Sequence variants of a nanobody modelled against an addiction module component from Nonlabens

The starting design is a 125-residue nanobody (VHH) that has no well-defined position on its target, an addiction module component from Nonlabens, so none of its contacts can be assigned with confidence. All structures described here, and every reported effect on binding, come from computation rather than experiment.

Target sequence: MKKEASIIIHQLRTAVHPEKKLMEIWRELELYEDDEKEETLADLDTKRQEFMAQGDEEFGNMLEKIITDIRIGIKPPQPKNVPKRF

Starting nanobody sequence: EVQLVESGGGLVQPGGSLRLSCAASGFTFMYSSMSWVRQAPGKGLEWIGRIGLFNYTEYNPSLKSLVTISRDNSKNTLYLQMNSLRAEDTATYYCAKSKDMWGFFSDDIEDLDYWGQGTTVTVSS

Computed backbone of the complex, before any changes:
Amino acid sequence: MKKEASIIIHQLRTAVHPEKKLMEIWRELELYEDDEKEETLADLDTKRQEFMAQGDEEFGNMLEKIITDIRIGIKPPQPKNVPKRF
Amino acid sequence: EVQLVESGGGLVQPGGSLRLSCAASGFTFMYSSMSWVRQAPGKGLEWIGRIGLFNYTEYNPSLKSLVTISRDNSKNTLYLQMNSLRAEDTATYYCAKSKDMWGFFSDDIEDLDYWGQGTTVTVSS
């Protein structure tokens, strides 16, 4: 099911581990039909513009990079086995 | 070419504080997950912590109360603040860059692909 851009934004902003949440969302987006994926990305870009206008430039710039990487065909990394800490 | 240069090491008395810097170049700093790692003489590498997406920080639980990681994206500089230093904190301190763009595996030492040369901190009377 297509996830609303406002839900995606909320999940990224409230995640305990933002990078892991981003990878989940990105992998979900890659399962969308092309038109649903582009609709979701366009809605996210509208939200990005709102963040820039509100002065939240760090989040806006990161969201811009995320949208750009997805549009140009960069794929999310695949999950590894259990991460190591030394 | 990616370059990481640590500075700010030196001799400090027990109970003292010290701030290390890591100057970064050759990559887009604000998108990268960056780590601090240390190696005490005769010991293995010990991960201290990292800063990543949206300035999320994560720390080695055994060091969390002693250290603070921050960065200034406008200066391409990573910082490590250390407080209440003890002799066991004597080590070479490295900054390191995550291999993947978004830092998903940045708490895995095998995902740190560029390292600085290190700066040495000696905690002694």

Residues are numbered sequentially along each chain, not by an antibody convention. Each round makes one or more changes to the template, meaning the best design so far, and the variant is compared with that template. All changes are in the nanobody, whose antigen-binding loops are CDR1, CDR2 and CDR3.

Round 1. Changing Tyr56 to His in CDR2 gives a predicted loss. Histidine keeps a ring at this position but is smaller and more polar than tyrosine. Neither design is placed reliably on the target, so the loss cannot be traced to a contact. The starting design remains the template.

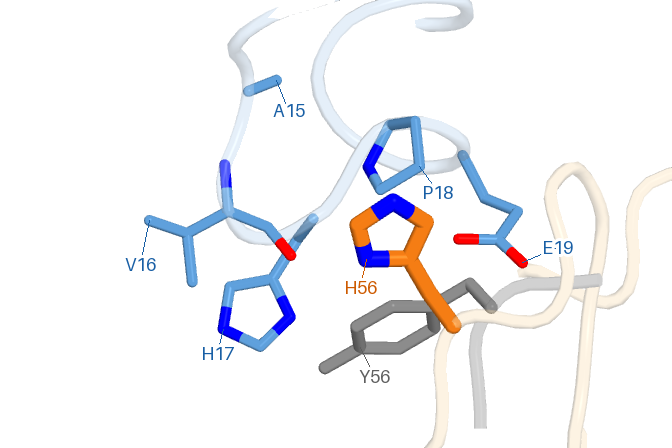
Tyr56 to His, with the old side chain in gray, the new one in orange, and target residues Ala15, Val16, His17, Pro18 and Glu19 in blue. Here and below, any dashes link polar atoms that lie close in one sampled model; a bond that most other predictions lack is treated as absent in the text.

Round 2. Glu58 to His in CDR2, together with Met101 to Tyr and Phe105 to Glu in CDR3, yields a poorer predicted binder. CDR2 loses an acid, while CDR3 trades a flexible side chain for a ring and a hydrophobic ring for a charge. With no settled pose to inspect, none of these can be singled out, and all are dropped.

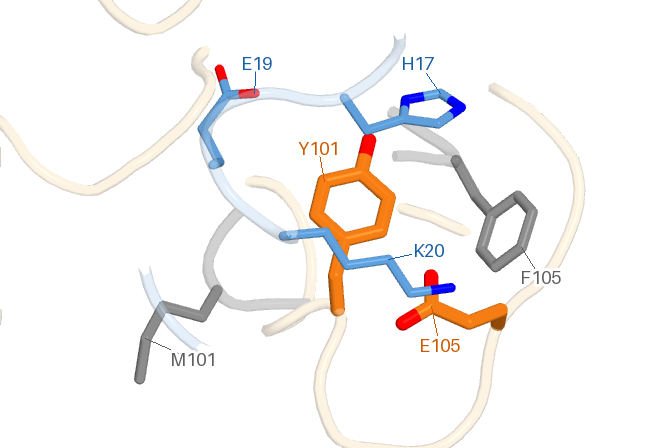
Phe105 to Glu and Met101 to Tyr, with the old binder laid onto the new pose and target residues His17, Glu19 and Lys20 drawn.

Round 3. Arg50 to Asn in CDR2 is expected to reduce affinity. A long, positively charged side chain becomes a short, neutral amide that cannot form a salt bridge. The placement is uncertain before and after, so contacts offer no explanation. Arg50 is kept.

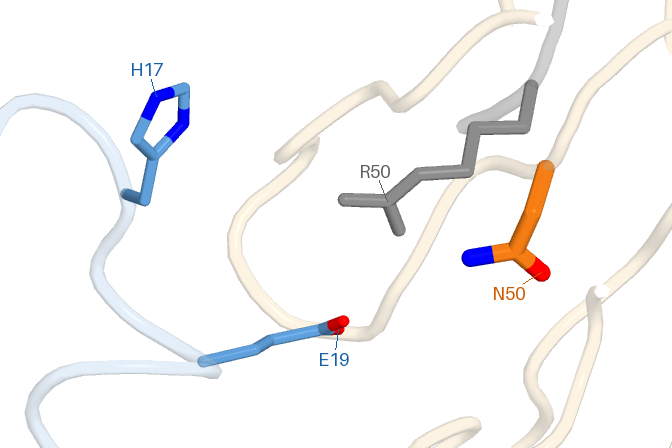
Arg50 to Asn, shown with target residues His17 and Glu19.

Round 4. With Phe54 to Ser in CDR2, the variant is a poorer predicted binder. Serine offers a small hydroxyl group in place of a broad nonpolar face. The missing hydrophobic surface may matter, although neither model is definite enough to show it. The template is unchanged.

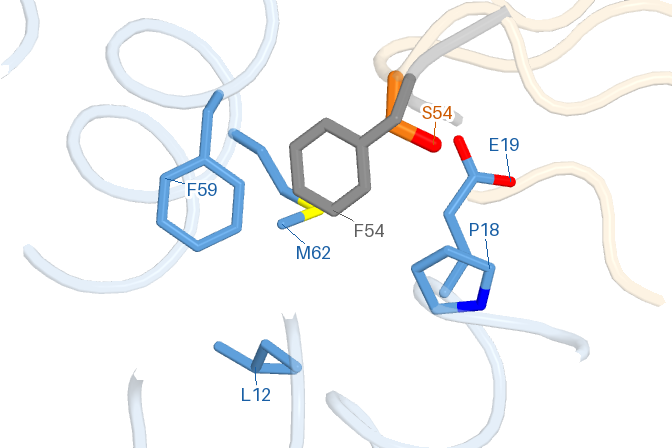
Phe54 to Ser, shown with target residues Leu12, Pro18, Glu19, Phe59 and Met62.

Round 5. Changing the nanobody's Glu58 to Arg in CDR2 brings a predicted loss. The charge is reversed and the side chain lengthened, and the nanobody still finds no clear orientation on the target. The cause of the loss is unresolved, and the glutamate stays.

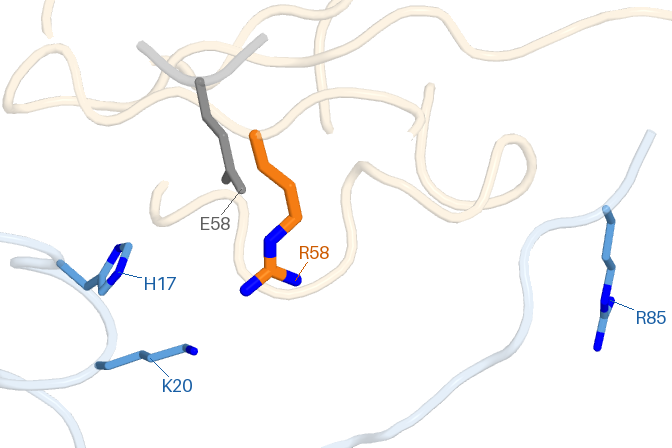
Glu58 to Arg in the nanobody, shown with target residues His17, Lys20 and Arg85.

Round 6. Met30 to Glu in CDR1, Leu53 to His in CDR2 and Phe105 to Asp in CDR3 are together expected to reduce affinity. Each replaces a hydrophobic side chain with a polar or charged one, which is generally costlier to bury. That is a plausible reason, but there are no dependable contacts to support it or to separate the changes. None is retained.

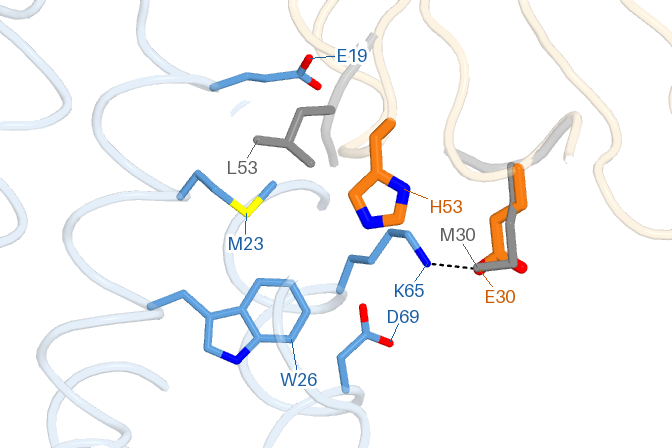
Leu53 to His and Met30 to Glu, with the old binder laid onto the new pose and target residues Glu19, Met23, Trp26, Lys65 and Asp69 drawn.

Round 7. Changing Met101 to Arg in CDR3 gives a predicted gain. The nanobody now adopts a defined pose, in which Arg101 lies against the target's helical residue Asp69 and forms a salt bridge with it. The arginine also comes close to the positive charge of target Lys65. The attraction to Asp69, which neutral methionine cannot supply, appears to outweigh that repulsion. This variant becomes the template.

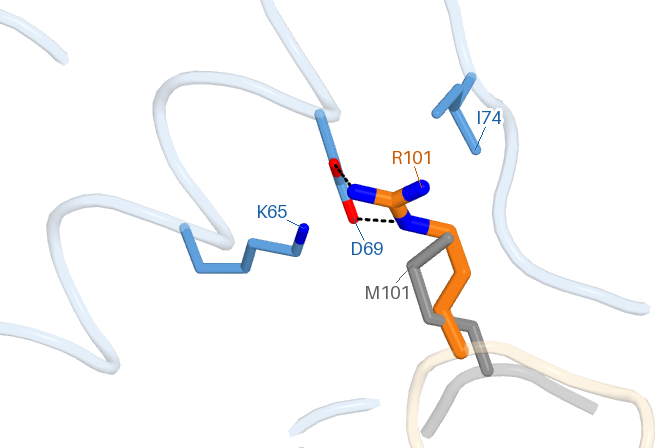
Met101 to Arg, shown with target residues Lys65, Asp69 and Ile74.

Round 8. Tyr31 to Phe in CDR1 yields a better predicted binder. Both rings rest against Asn61, Met62 and Lys65 on a target helix, but removing the hydroxyl eliminates a hydrogen bond to the backbone of Asn61. Elsewhere, the nanobody's Arg101 loses its close packing with target Asp69. These losses do not explain the gain, though the hydroxyl may cost more to remove from water than its hydrogen bond repays. Phe31 is carried forward.

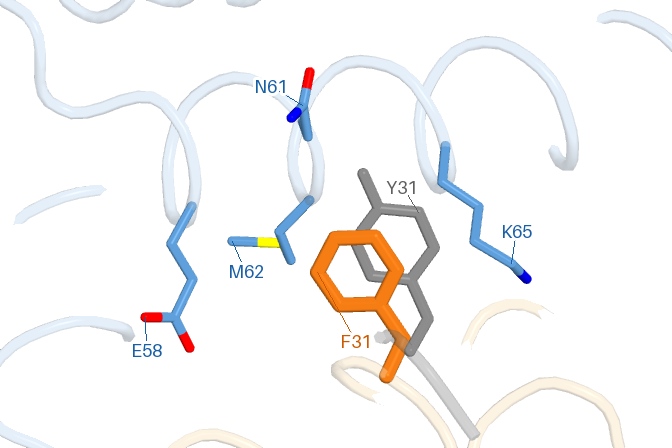
Tyr31 to Phe, shown with target residues Glu58, Asn61, Met62 and Lys65.

Round 9. Gly52 to Ser in CDR2 produces a large predicted loss. The glycine only grazes target Glu19, yet with serine the nanobody no longer holds a definite pose. There may be too little room for a side chain, or the loop may need a backbone conformation that favors glycine. The template keeps Gly52.

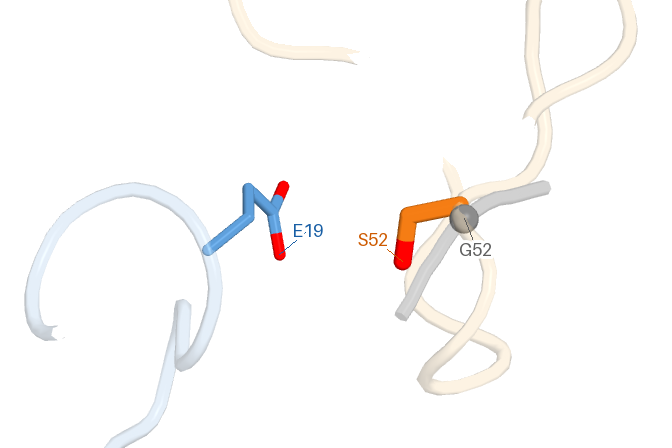
Gly52 to Ser, shown with target residue Glu19.

Round 10. Phe54 to Leu in CDR2, combined with Asp108 to Glu and Ile109 to Tyr in CDR3, is expected to reduce affinity sharply. In the template, Phe54 covers a nonpolar patch formed by target Pro18, Phe59 and Met62, Asp108 lies against target Lys84, and Ile109 makes no consistent contact. The variant cannot be placed reliably. Leucine may fill the patch less well than a ring, but the longer acid or the bulky tyrosine could also be responsible. The changes are discarded.

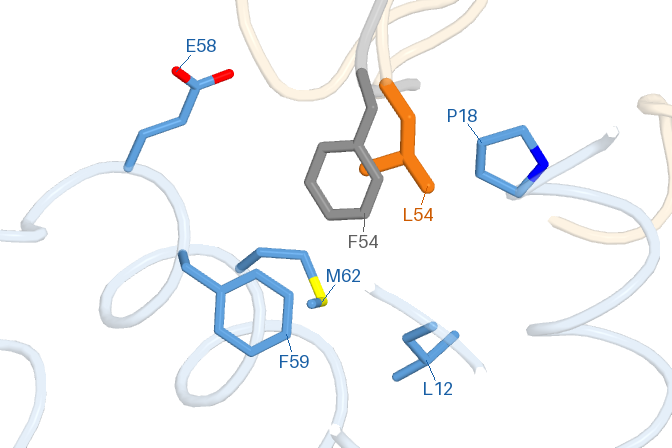
Phe54 to Leu, with the variant laid onto the earlier design's pose and target residues Leu12, Pro18, Glu58, Phe59 and Met62 drawn.

Round 11. Phe31 to Leu in CDR1, Leu53 to Phe in CDR2 and Asp107 to Gly in CDR3 together produce a large predicted gain. Leu31 keeps the contacts with target Asn61, Met62 and Lys65, so these do not require a ring. Phe53 still meets target Pro18 and Glu19 and now reaches Leu22, although the hydrogen bond from its backbone to Glu19 is lost. Position 107 stays peripheral, brushing target Phe86 as aspartate and Lys84 as glycine. Elsewhere, the backbones of nanobody Phe54 and Arg101 gain hydrogen bonds to target Glu58 and Lys65, respectively, while nanobody Asp111 loses its salt bridge with target Lys80. Broader hydrophobic contact and a better seating of the loops could account for the gain, but this round does not isolate any one change. All three enter the template.

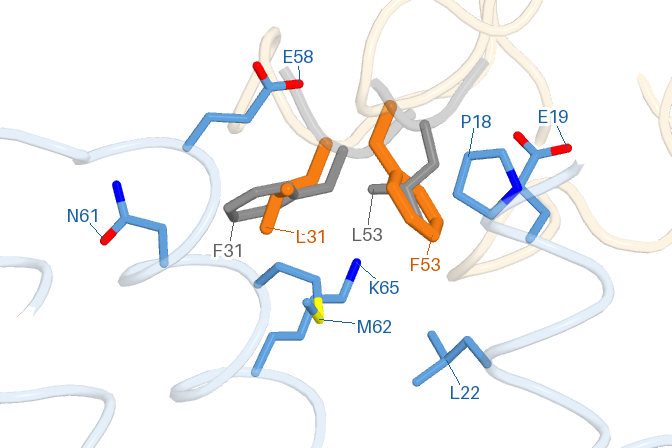
Leu53 to Phe and Phe31 to Leu, shown with target residues Pro18, Glu19, Leu22, Glu58, Asn61, Met62 and Lys65.

Round 12. With Arg101 to Glu, Phe105 to Tyr and Glu110 to Asp, all in CDR3, the variant is a much poorer predicted binder. Glu101 forms a salt bridge with target Lys65, but it faces a like charge at Asp69, where arginine had a salt bridge, and gives up the Ile74 contact and the backbone hydrogen bond to Lys65. Tyr105 shifts from target Pro77 to Pro79, stays against Lys80 and hydrogen bonds to that residue's backbone. Position 110, previously without a stable partner, forms a salt bridge with target Arg85. Nanobody Asn60 and Pro61 also meet target Phe86, and Asp111 pairs again with target Lys80. However, nanobody Phe53, Tyr56 and Phe104 lose contact with target Leu22, Val16 and Trp26, respectively. The new interactions apparently fail to replace those of the arginine and the aromatic residues, and the template stands.

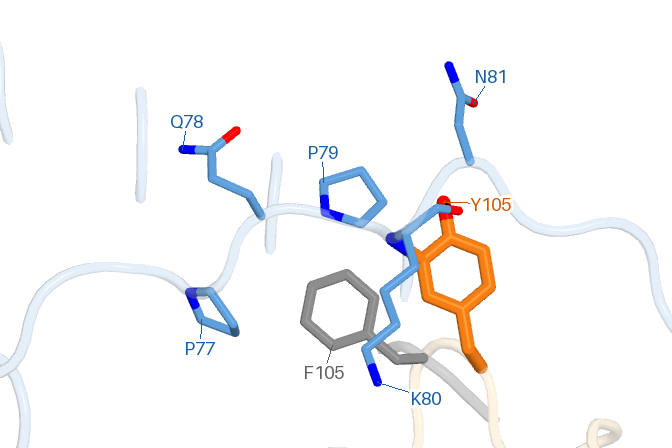
Phe105 to Tyr, shown with target residues Pro77, Gln78, Pro79, Lys80 and Asn81.

Round 13. Arg101 to Glu alone, in CDR3, gives a large predicted loss. Glutamate again pairs with target Lys65, at the expense of the Asp69 salt bridge, the backbone hydrogen bond and the packing against Lys65 and Ile74. Nanobody Asp111 regains its bridge to target Lys80, while Tyr56 separates from target Val16. This change is therefore enough for a large loss without the others of round 12. Although the target offers both charges here, the site seems to favor a long, positive side chain that can reach Asp69 and lie along its neighbors. Arg101 is retained.

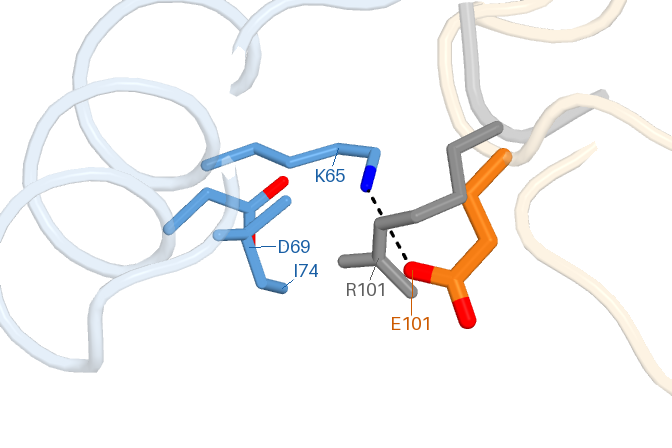
Arg101 to Glu, shown with target residues Lys65, Asp69 and Ile74.

Round 14. Phe53 to His in CDR2 is expected to reduce affinity greatly. Phenylalanine sits against Pro18, Glu19 and Leu22 on a target helix, whereas the histidine variant has no settled placement. A ring alone seems insufficient, probably because the smaller, polar imidazole is a poor match for the proline and leucine. The change is not kept.

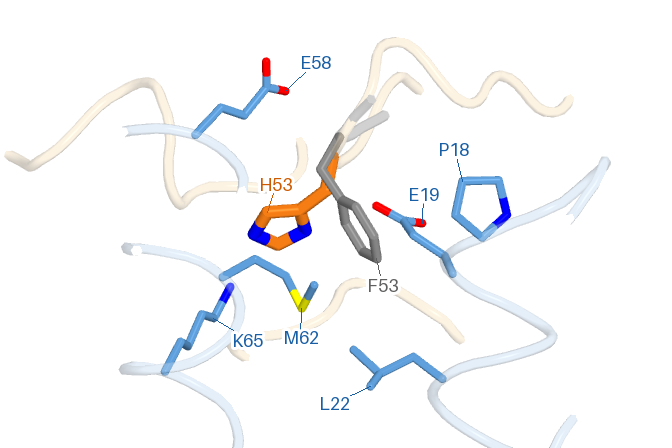
Phe53 to His, shown with target residues Pro18, Glu19, Leu22, Glu58, Met62 and Lys65.

Round 15. Changing Tyr56 to Ala in CDR2 makes a much poorer predicted binder. Tyrosine spans the target's loop residues Val16 and His17 and the adjoining Pro18, while alanine reaches only Pro18. Nanobody Met30 also loses contact with target Asn61. The ring probably provides coverage that a methyl group cannot, and may help steady the wider interface. Tyr56 stays in the template.

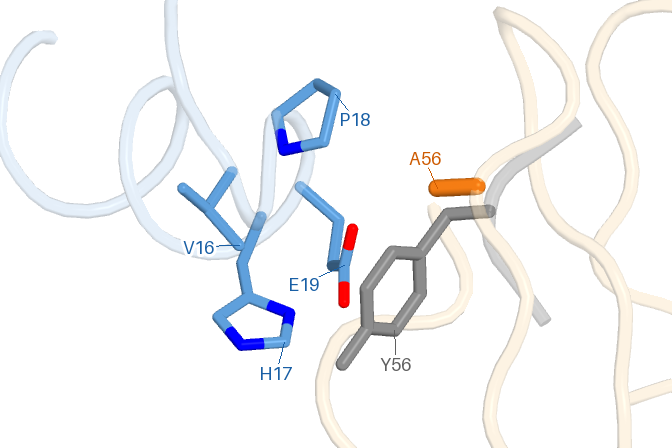
Tyr56 to Ala, shown with target residues Val16, His17, Pro18 and Glu19.

Round 16. Met30 to Lys in CDR1, with Phe104 to Thr and Ile109 to Arg in CDR3, brings a large predicted loss. In the template, Met30 lies along target Glu57, Glu58 and Asn61, Phe104 nestles among target Glu19, Met23, Trp26 and Pro77, and Ile109 touches target Phe86. The variant has no reliable pose. Removing the ring from a largely hydrophobic site is a plausible cause, but its effect cannot be separated from that of the added positive charges. None of the changes is adopted.

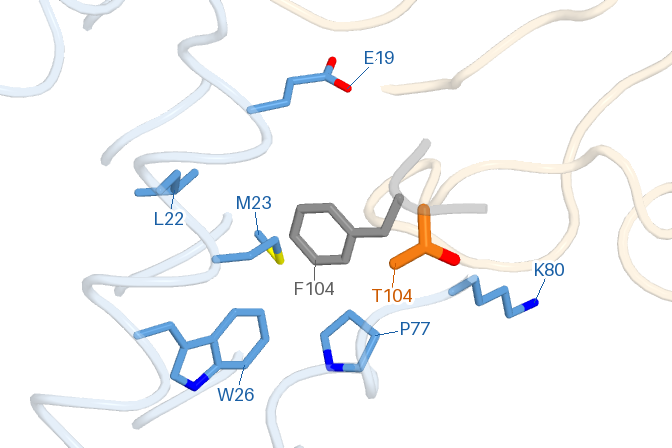
Phe104 to Thr, shown with target residues Glu19, Leu22, Met23, Trp26, Pro77 and Lys80.

Round 17. Phe53 to Met in CDR2 results in a predicted loss. Methionine keeps the contact with target Glu19 but not those with Pro18 and Leu22, and nanobody Tyr56 no longer meets target Val16. The penalty is smaller than with histidine, which suggests that nonpolar character matters here and that a broad, rigid ring supplies it better than a flexible chain. Phe53 is retained.

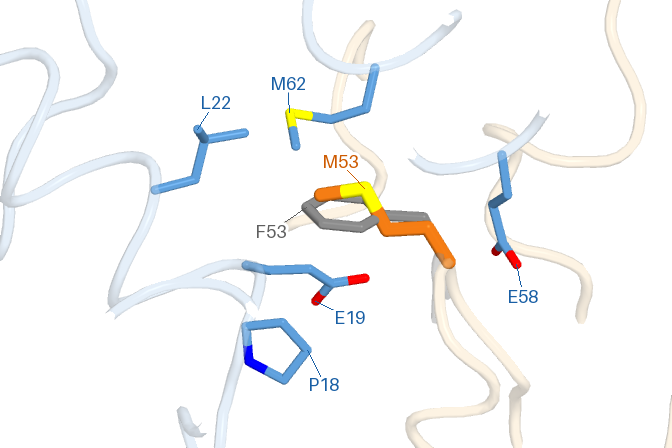
Phe53 to Met, shown with target residues Pro18, Glu19, Leu22, Glu58 and Met62.

The best design overall is the template from round 11. It differs from the start by Tyr31 to Leu, Leu53 to Phe, Met101 to Arg and Asp107 to Gly. It is a far better predicted binder than the starting design, and its interface is modelled with moderate confidence.

Final nanobody sequence: EVQLVESGGGLVQPGGSLRLSCAASGFTFMLSSMSWVRQAPGKGLEWIGRIGFFNYTEYNPSLKSLVTISRDNSKNTLYLQMNSLRAEDTATYYCAKSKDRWGFFSGDIEDLDYWGQGTTVTVSS

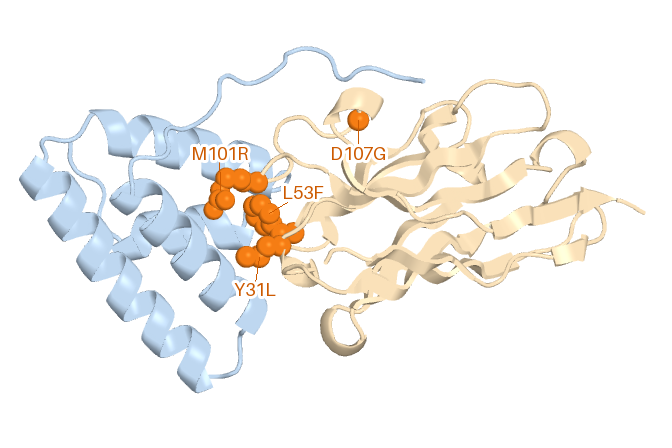
The whole final complex, with the target in pale blue, the nanobody in pale orange and the side chains that differ from the start as orange spheres.

The predictions favor a binder that covers the target's helical surface and neighboring loops with large hydrophobic side chains. In CDR2, this means Phe53 against target Pro18 and Leu22, Phe54 against Pro18, Phe59 and Met62, and Tyr56 across Val16 to Pro18, with glycine at position 52. In CDR3, Phe104 meets target Met23, Trp26 and Pro77, and Phe105 meets Pro77 and Lys80. Nanobody Trp102, which is never varied, contacts target Leu22, Trp26, Met62, Lys65 and Ile66 and hydrogen bonds to Asp69. In CDR1, Met30 and a nonpolar residue at position 31 cover the helix around target Asn61, while framework Trp47 and CDR3 Ile109 rest against target Phe86.

Among charged residues, the predictions favor arginine at nanobody position 101, paired with target Asp69, and at position 50, paired with target Glu19. They disfavor glutamate at 101, asparagine at 50, arginine in place of the nanobody's Glu58, serine at 52, and smaller or more polar replacements for the rings at 53, 54 and 56. Extra salt bridges or hydrogen bonds are not expected to enhance affinity when they come at the cost of the aromatic packing and the contacts of Arg101.